# Fitting a minibinder to a bacterial restriction endonuclease

Let us begin with a proline. It sits at the start of a helix on our target, a bacterial restriction endonuclease, with nonpolar side chains beside it and loops nearby that offer backbone groups for hydrogen bonding. Facing it is a helical minibinder of 92 residues.

Here is the target: MDKDLQTTLATILSQYQNSFINKVYVDENEDYDILMNVFSLTPDMKRENRQYWGRELGMCWQLIVTRICQYTCDNFQPALKIDNDEPCDLIVGQYAIDTKYRIGSGDSGTLKKFRYYGNLLSNRGYIPTLLILRNDNLPAAIQACISGRWNILTGTASLDFIQQISGFDIKFFLESNAGKYAVRSNT

And here is the starting binder: MTMEELKAKMNELMQRLSNAMIKYDPDSKEQKAARRQFFEDLAKAIEGFADGDPKIKKLYEMVQEFLATDDEDIDPDKLADLLQLAEAIVAQ

Folding the sequences together gives this model.
């Protein structure tokens, strides 16, 4: 009896051992981006805690975009709220803008939200516009955004769009500040 | 090819598809062609692993269904399901 439980538990531990040994981090590449360069944040440092850095870089990106548009765009409006939902982060004229650092794996509920919010914004006469800093995005969430009629802009295209609507050269600003806010003393 | 090499190949194919989905307009000839190429390449990559892994077998069967479906008839929700399964396989 104890042998059967021990065998079951050993099987569980073996399955997870194999999963951990064979873990391949292929859903996010190791390339630097313009925000990582500002902070001298290396791919190795990001790998130490992907969830933390992904969340913080995402919030940083959202704040930067929002503040640029808030200070430069006469037609700026804060996030549109419907009940307890925020389908986008900000509005500039006809553009309903949402910001992401990177779109990776998501569950079915998250994908349905992308589709639902984009169609909601479109039906209200907005152009749903998704500004993604990274270029290494996964296709299930991208498909959901396409189904939601999101205008999807990544990497340099997202930076160019911000300059187009705001007149502020965000790319030049961030490049000029490369290394100025280093979070650690070396690589 | 090892399972690790398969996952790397699958990620490369998924990244290529994501880039094409962003680059080309919805329902364009170019986006449809990129999607068709993705199904073909994915089926080739995973075929040898399908007998040994239930999730890969399911993925293979889904890909074969799409290969037999006209581009105009592809259900976006079923496509998202396929992509979620492929992403889950790579992530484990």
């Amino acid at each position: 009896m104890d042998k059967d439980l021990q065998t079951t538990l050993a099987t569980i531990l073996s399955q997870y051992q194999n999963s951990f040994i064979n873990k391949v981090y292929v859903d996010e590449n190791e390339d630097y981006d313009i925000l990582m360069n500002v902070f001298s944040l290396t791919p190795d440092m990001k790998r130490e805690n992907r969830q933390y850095w992904g969340r913080e870089l995402g919030m940083c990106w959202q704040l930067i975009v929002t503040r640029i548009c808030q200070y430069t765009c006469d037609n700026f409006q804060p996030a549109l709220k419907i009940d307890n939902d925020e389908p986008c982060d900000l509005i500039v004229g006809q553009y309903a803008i949402d910001t992401k650092y990177r779109i990776g794996s998501g569950d079915s509920g998250t994908l349905k939200k992308f589709r639902y919010y984009g169609n909601l914004l479109s039906n209200r006469g907005y152009i749903p516009t998704l500004l993604i800093l990274r270029n290494d995005n996964l296709p299930a969430a991208i498909q959901a955004c396409i189904s939601g009629r999101w205008n999807i802009l990544t990497g340099t295209a997202s930076l160019d769009f911000i300059q187009q609507i705001s007149g502020f050269d965000i790319k030049f600003f961030l490049e000029s500040n490369a290394g100025k806010y280093a979070v650690r003393s070396n690589t | 090819m090892t399972m690790e090499e398969l996952k790397a190949k699958m990620n490369e194919l998924m990244q290529r598809l994501s880039n094409a989905m962003i680059k080309y307009d919805p329902d364009s000839k170019e986006q449809k062609a990129a999607r068709r190429q993705f199904f073909e390449d994915l089926a080739k990559a995973i075929e040898g692993f399908a007998d040994g892994d239930p999730k890969i077998k399911k993925l293979y069967e889904m890909v074969q269904e799409f290969l037999a479906t006209d581009d105009e008839d592809i259900d976006p929700d079923k496509l998202a399901d396929l992509l979620q399964l492929a992403e889950a396989i790579v992530a484990q």

Every structure and outcome we discuss is computed, and none comes from a binding measurement.

Our proline is target P139. From the binder's first helix, M14 and S18 rest against it, while M21 and I22 cover target I142. From the fourth helix, L83 meets target P139 and A140, D77 forms a salt bridge with target R115, and Q84 and E87 add hydrogen bonds.

Each candidate carries two binder mutations and is compared with the parent, the best design up to that point.

## 1. A8F and Q31K

With A8F and Q31K, predicted affinity is lower. Binder position 8 stays off the target, and K31 only grazes target I146, as the glutamine did. Yet the pose shifts: binder Q15 and S18 lose their hydrogen bonds to the backbone of target N135 and N137. New packing against target Q143 apparently does not compensate, and we keep the parent.

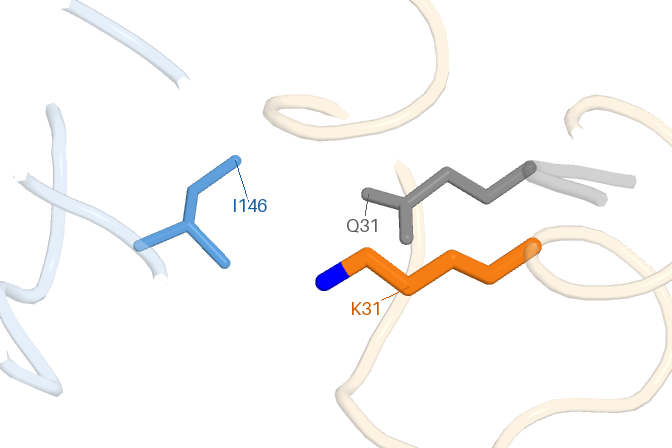
Q31K is shown near target I146, with the old side chain gray, the new one orange and target residues blue. The close-ups each come from a single predicted structure, whose polar contacts are dashed; the text follows the consensus of the predictions, so the two can differ.

## 2. E4A and Q84L

E4A with Q84L makes the modelled interaction weaker, so the parent stays. Position 4 is marginal to the interface either way. Binder Q84 hydrogen-bonds to target S108 and the G106 backbone; leucine cannot, and instead lies against target S108, L111 and A140. Binder D81 picks up a bond to S108, but Q15 and S18 again lose their backbone bonds, so the cost may be spread across both helices.

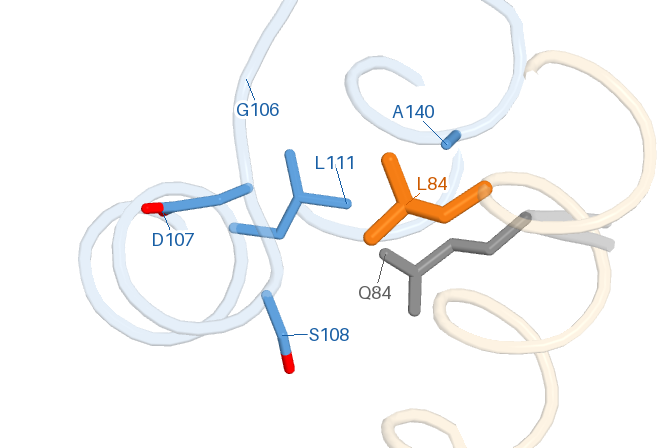
Q84L is shown with target G106, S108, L111 and A140.

## 3. S18F and I22W

The candidate with S18F and I22W is far less likely to bind, by the model, and is dropped. No reliable placement emerges. In the parent, little S18 bonds to the backbone of target N137 right beside P139, and I22 fits against target I142 and I152. Aromatic rings plausibly crowd these close quarters, though we cannot say which matters more.

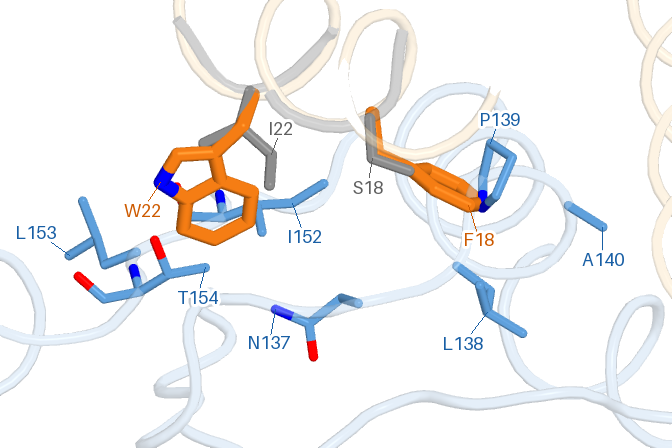
S18F and I22W are laid onto the parent's pose, near target N137, P139, I152 and T154.

## 4. E4S and Q31F

E4S and Q31F give what is expected to be a stronger binder, and it becomes the parent. Residue 4 trades a glancing contact with target N22 for one with V24, and F31 loses the glutamine's faint touch on target I146. Elsewhere, binder M21 reaches target P139 as S18 eases off it, and I22 reaches target T154. Any benefit seems indirect, since neither new side chain grips the target.

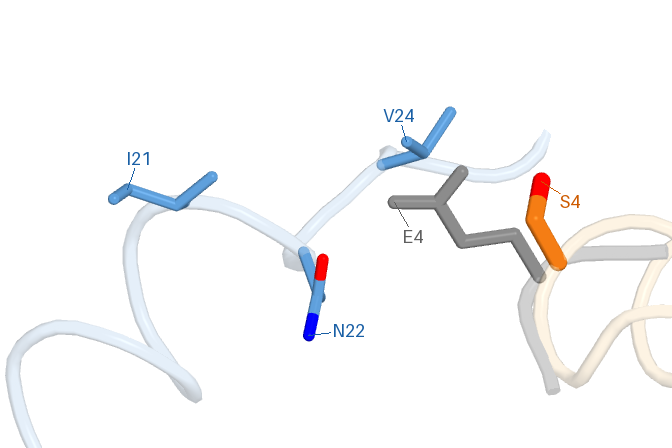
E4S is shown near target I21, N22 and V24.

## 5. P76D and Q84M

For P76D with Q84M, predicted affinity is much lower, and the parent stands. Methionine gives up the hydrogen bond to target G106 and lies along target D107, S108 and L111. Aspartate skims target Q143 and S147, just as proline did. It does put a negative charge beside binder D77 and remove a rigid ring, but this pair alone cannot tell us which mutation is costly.

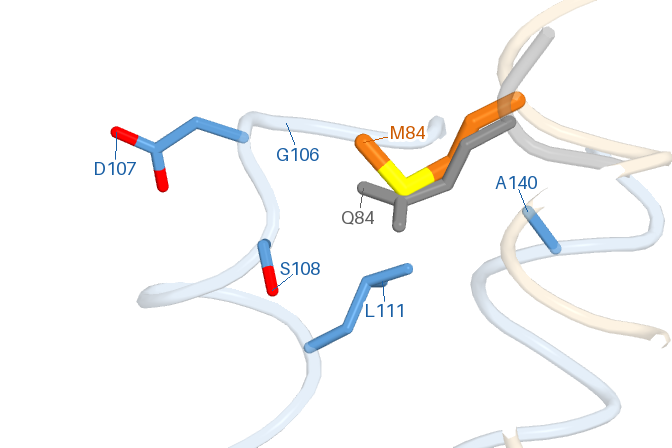
Q84M is shown with target G106, D107, S108 and L111.

## 6. A8G and E87Y

A8G together with E87Y is far inferior by the score, and we discard it. The model cannot settle on a bound arrangement. The parent's E87 lies against target L138 and bonds to the backbone of A140, at the start of a helix, where exposed amide groups welcome a carboxylate. Tyrosine is a poor substitute for that chemistry. Glycine at position 8, away from the target, could also loosen the binder's first helix.

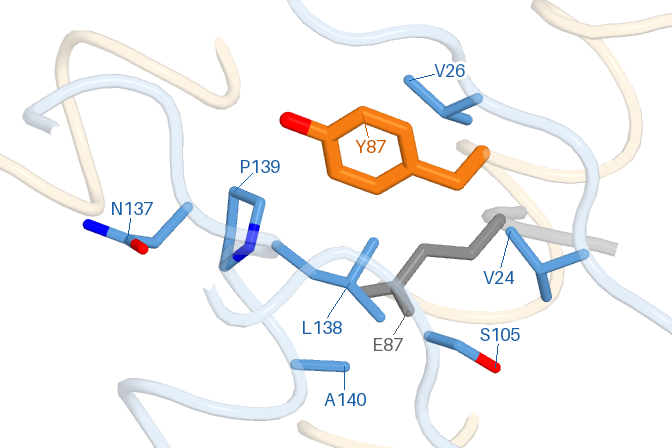
E87Y is shown with target S105, L138, P139 and A140.

## 7. Q64L and D70P

The modelled interaction gets stronger with Q64L and D70P, and both are carried forward. Neither position, in the binder's third helix and a loop respectively, holds on to the target before or after. Binder Q84 does regain a hydrogen bond to target S108. Perhaps leucine supports the helix or proline stiffens the loop, but the contacts do little to explain the gain.

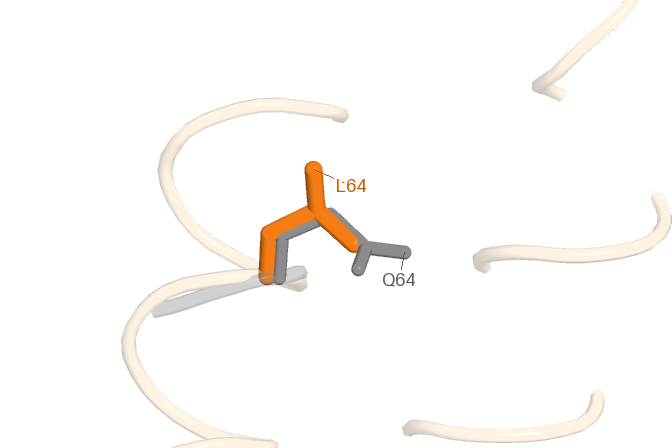
Q64L is shown with no target residue close enough to draw.

## 8. A50V and P76D

Combine A50V with P76D and we get what is expected to be a much weaker binder, which we leave behind. Position 50 remains away from the target. The backbone of D76 now bonds to target Q143, but binder Q84 loses its bond to target S108, I22 leaves T154, and Q15 switches from N135 to N137. P76D has now appeared in two large setbacks with different partners, which casts suspicion on it without isolating it.

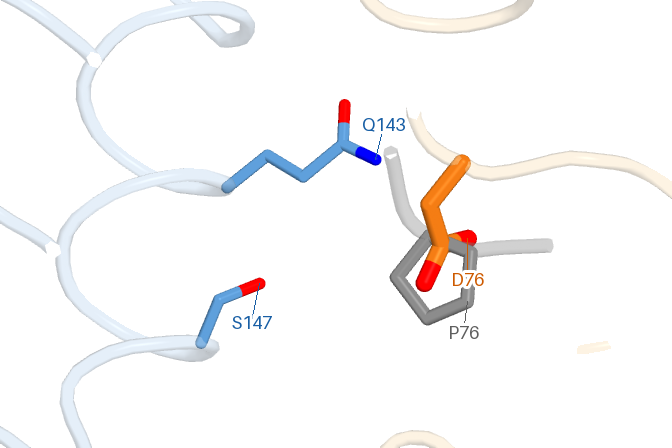
P76D is shown with target Q143 and S147.

## 9. P26K and E47K

P26K and E47K leave predicted affinity essentially unchanged, so neither is adopted here. In the binder's loop, lysine rests against target I146 as proline did, presumably using the hydrocarbon part of its side chain. The charge reversal at position 47 is off the interface. Binder Q84 adds a bond to the backbone of target D107, without evident benefit.

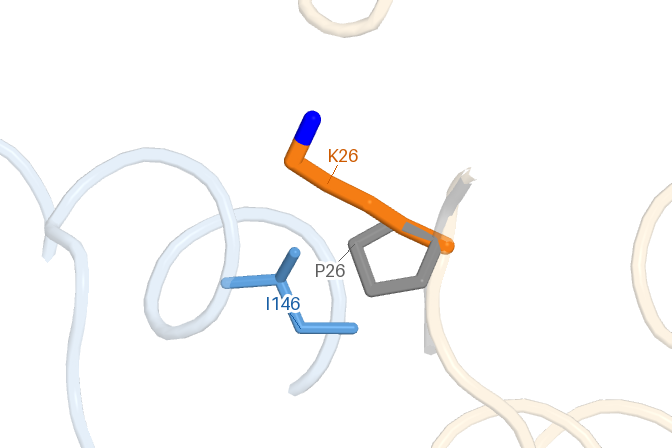
P26K is shown beside target I146.

## 10. M14Q and Q84M

M14Q plus Q84M is less likely to bind, by the model, and the parent remains. Q14 still meets target P139, but a polar amide is probably a poorer cover for that ring than methionine. M84 again exchanges hydrogen bonds for packing along target D107, S108 and L111. Binder L17 also reaches P139, and Q15 moves its bond from target N135 to N137. Either mutation could account for the decline.

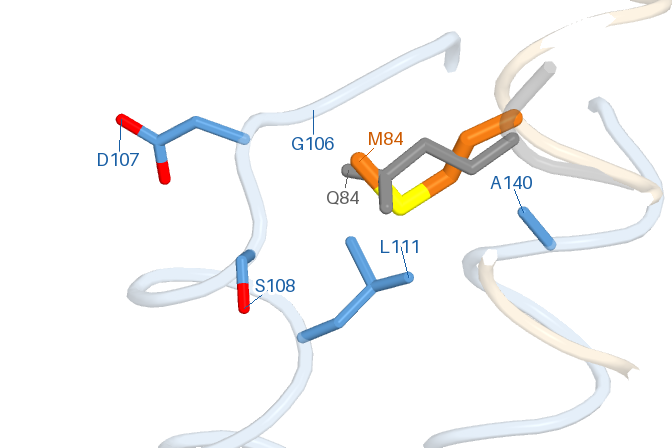
Q84M is shown among target D107, S108, L111 and A140.

## 11. N11T and P76A

N11T with P76A proves inferior by the score and is set aside. In this parent, N11 brushes target V26, D27 and L138; threonine brushes only V26. Alanine keeps the proline's light contact with target Q143 and S147, while binder Q84 loses its bond to target S108. These are small changes, although every candidate so far that replaces P76 has fallen behind, hinting at a role in shaping the binder.

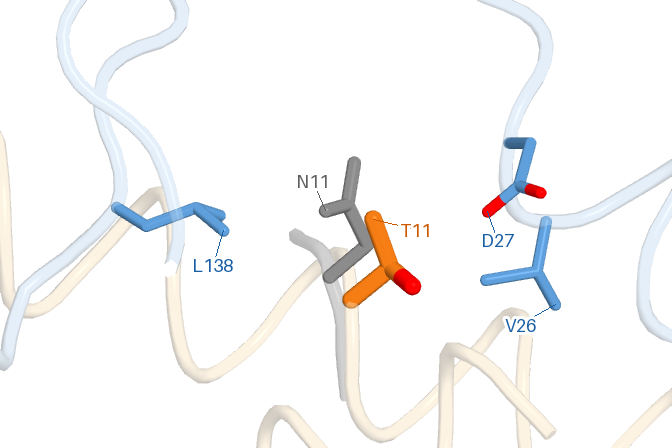
N11T is shown with target V26, D27 and L138.

## 12. M21L and E47K

With M21L and E47K, the modelled interaction is about as strong as before, and we keep the parent. Leucine covers the same target residues as methionine: P139, I142, Q143 and I146. That suggests the patch accepts either nonpolar shape. K47 again stays off the target. Nearby, binder I22 slides from target T154 to I152, and Q15 loses its bond to target N135.

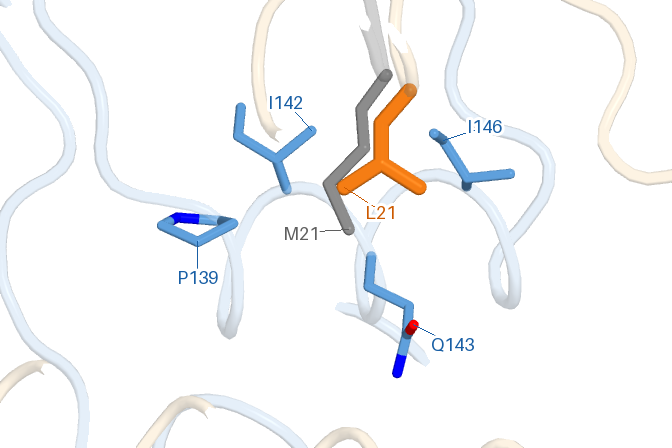
M21L is shown against target P139, I142, Q143 and I146.

## 13. P26K and Q84M

Predicted affinity is higher with P26K and Q84M, and this candidate becomes the parent. K26 preserves the contact with target I146. M84 gives up glutamine's hydrogen bonds but stretches across target G106, D107, S108 and L111. Binder E87 now reaches target S105 and bonds to the G106 backbone, while Q15 adds a bond to target N137.

Notice that both mutations have appeared before without a gain. Methionine's packing may pay off when E87 takes over the bond to G106, and its earlier setbacks may owe more to P76D and M14Q. Still, neither member of this pair is tested alone.

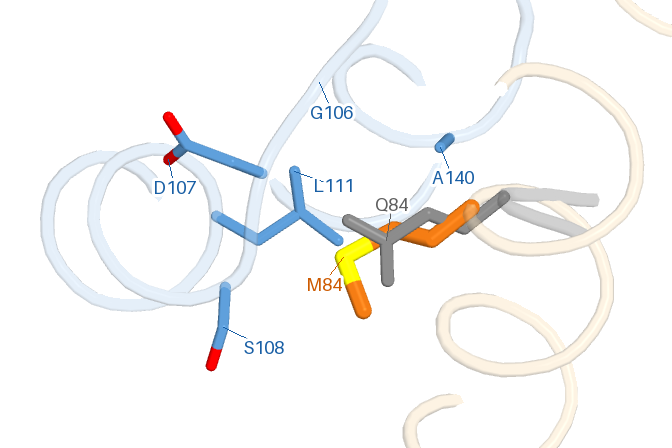
Q84M is shown along target G106, D107, S108 and L111.

## 14. Q15V and E87Y

Q15V and E87Y make the modelled interaction much weaker, so the parent holds. Valine still touches target D136 but cannot make glutamine's bond to N137. Tyrosine lies against target V26, S105 and L138, forfeiting the backbone bonds to G106 and A140. Binder N11 also loses its bond to target V26, and both M21 and K26 leave target I146. The new packing appears to be poor compensation for those polar anchors.

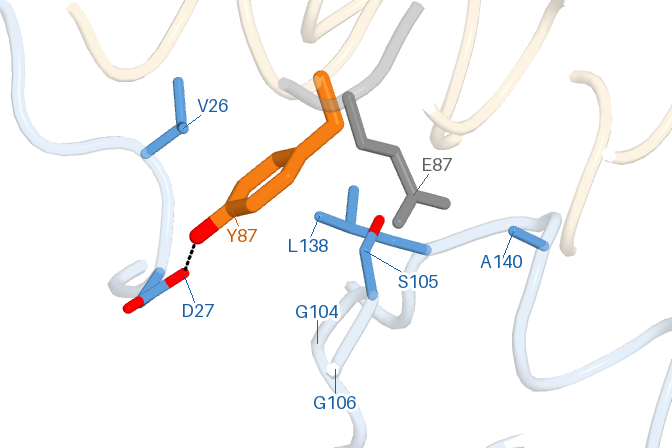
E87Y is shown with target V26, S105, G106, L138 and A140.

## 15. M21R and E87L

M21R with E87L is expected to be a far weaker binder and is not kept. The model finds no convincing way to dock it. Arginine would bring a charge onto the largely nonpolar patch around target P139, I142 and I146, and leucine cannot accept hydrogen bonds from target G106 and A140. Either could be enough.

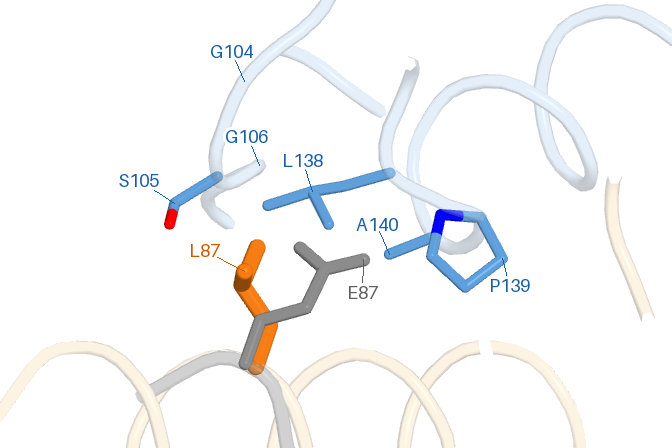
E87L is laid onto the parent's pose, near target G106, L138 and A140.

## 16. S4E and E87Y

By the model, S4E with E87Y is much less likely to bind, and the parent survives. Again the placement is too uncertain for us to read contacts. S4E merely restores the starting residue at a position that grazes target V24, so the likelier cause is losing E87 and its backbone bonds.

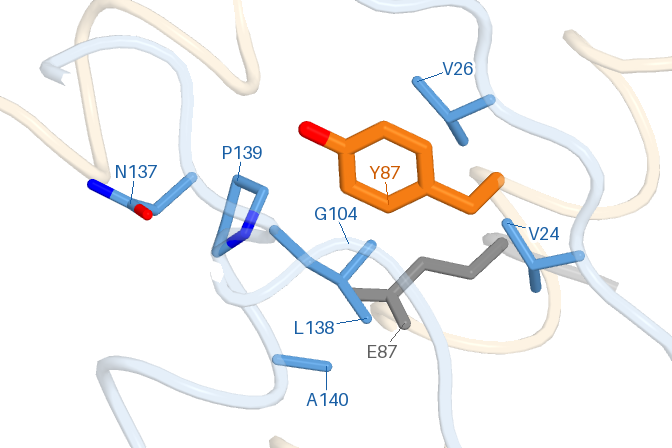
E87Y is shown near target V26, L138, P139 and A140.

## What this target wants

The best design comes from candidate 13 and carries E4S, P26K, Q31F, Q64L, D70P and Q84M. Its predicted affinity is much higher than at the start, and the model is confident of its interface.

Its sequence is: MTMSELKAKMNELMQRLSNAMIKYDKDSKEFKAARRQFFEDLAKAIEGFADGDPKIKKLYEMVLEFLATPDEDIDPDKLADLLMLAEAIVAQ

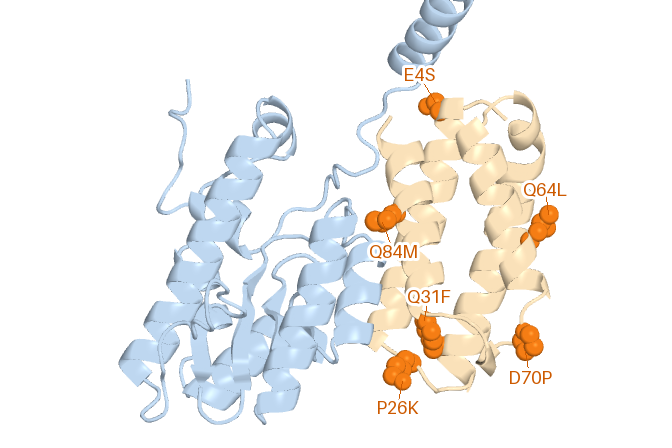
The final complex is shown with the target pale blue, the binder pale orange, and side chains that differ from the start as orange spheres.

The predictions favor a nonpolar cover over target P139, A140, I142 and I146, supplied by binder M14, M21 and L83. Leucine appears acceptable at 21, and either proline or lysine at 26 can meet target I146. Methionine at 84 can lie along target G106 to L111, though it comes out ahead only alongside K26.

Around that cover, they favor polar side chains that bond to the target's backbone: binder N11 to V26, Q15 and a small S18 to N137, and above all E87 to G106 and A140. Every candidate that replaces this glutamate falls far behind. Binder D77 keeps its salt bridge to target R115, though it is never varied.

Bearing in mind that the mutations come in pairs, the predictions argue against aromatic bulk at 18 and 22 together, polar or charged replacements at 14 and 21, loss of the proline at 76, and trading the carboxylate at 87 for tyrosine or leucine.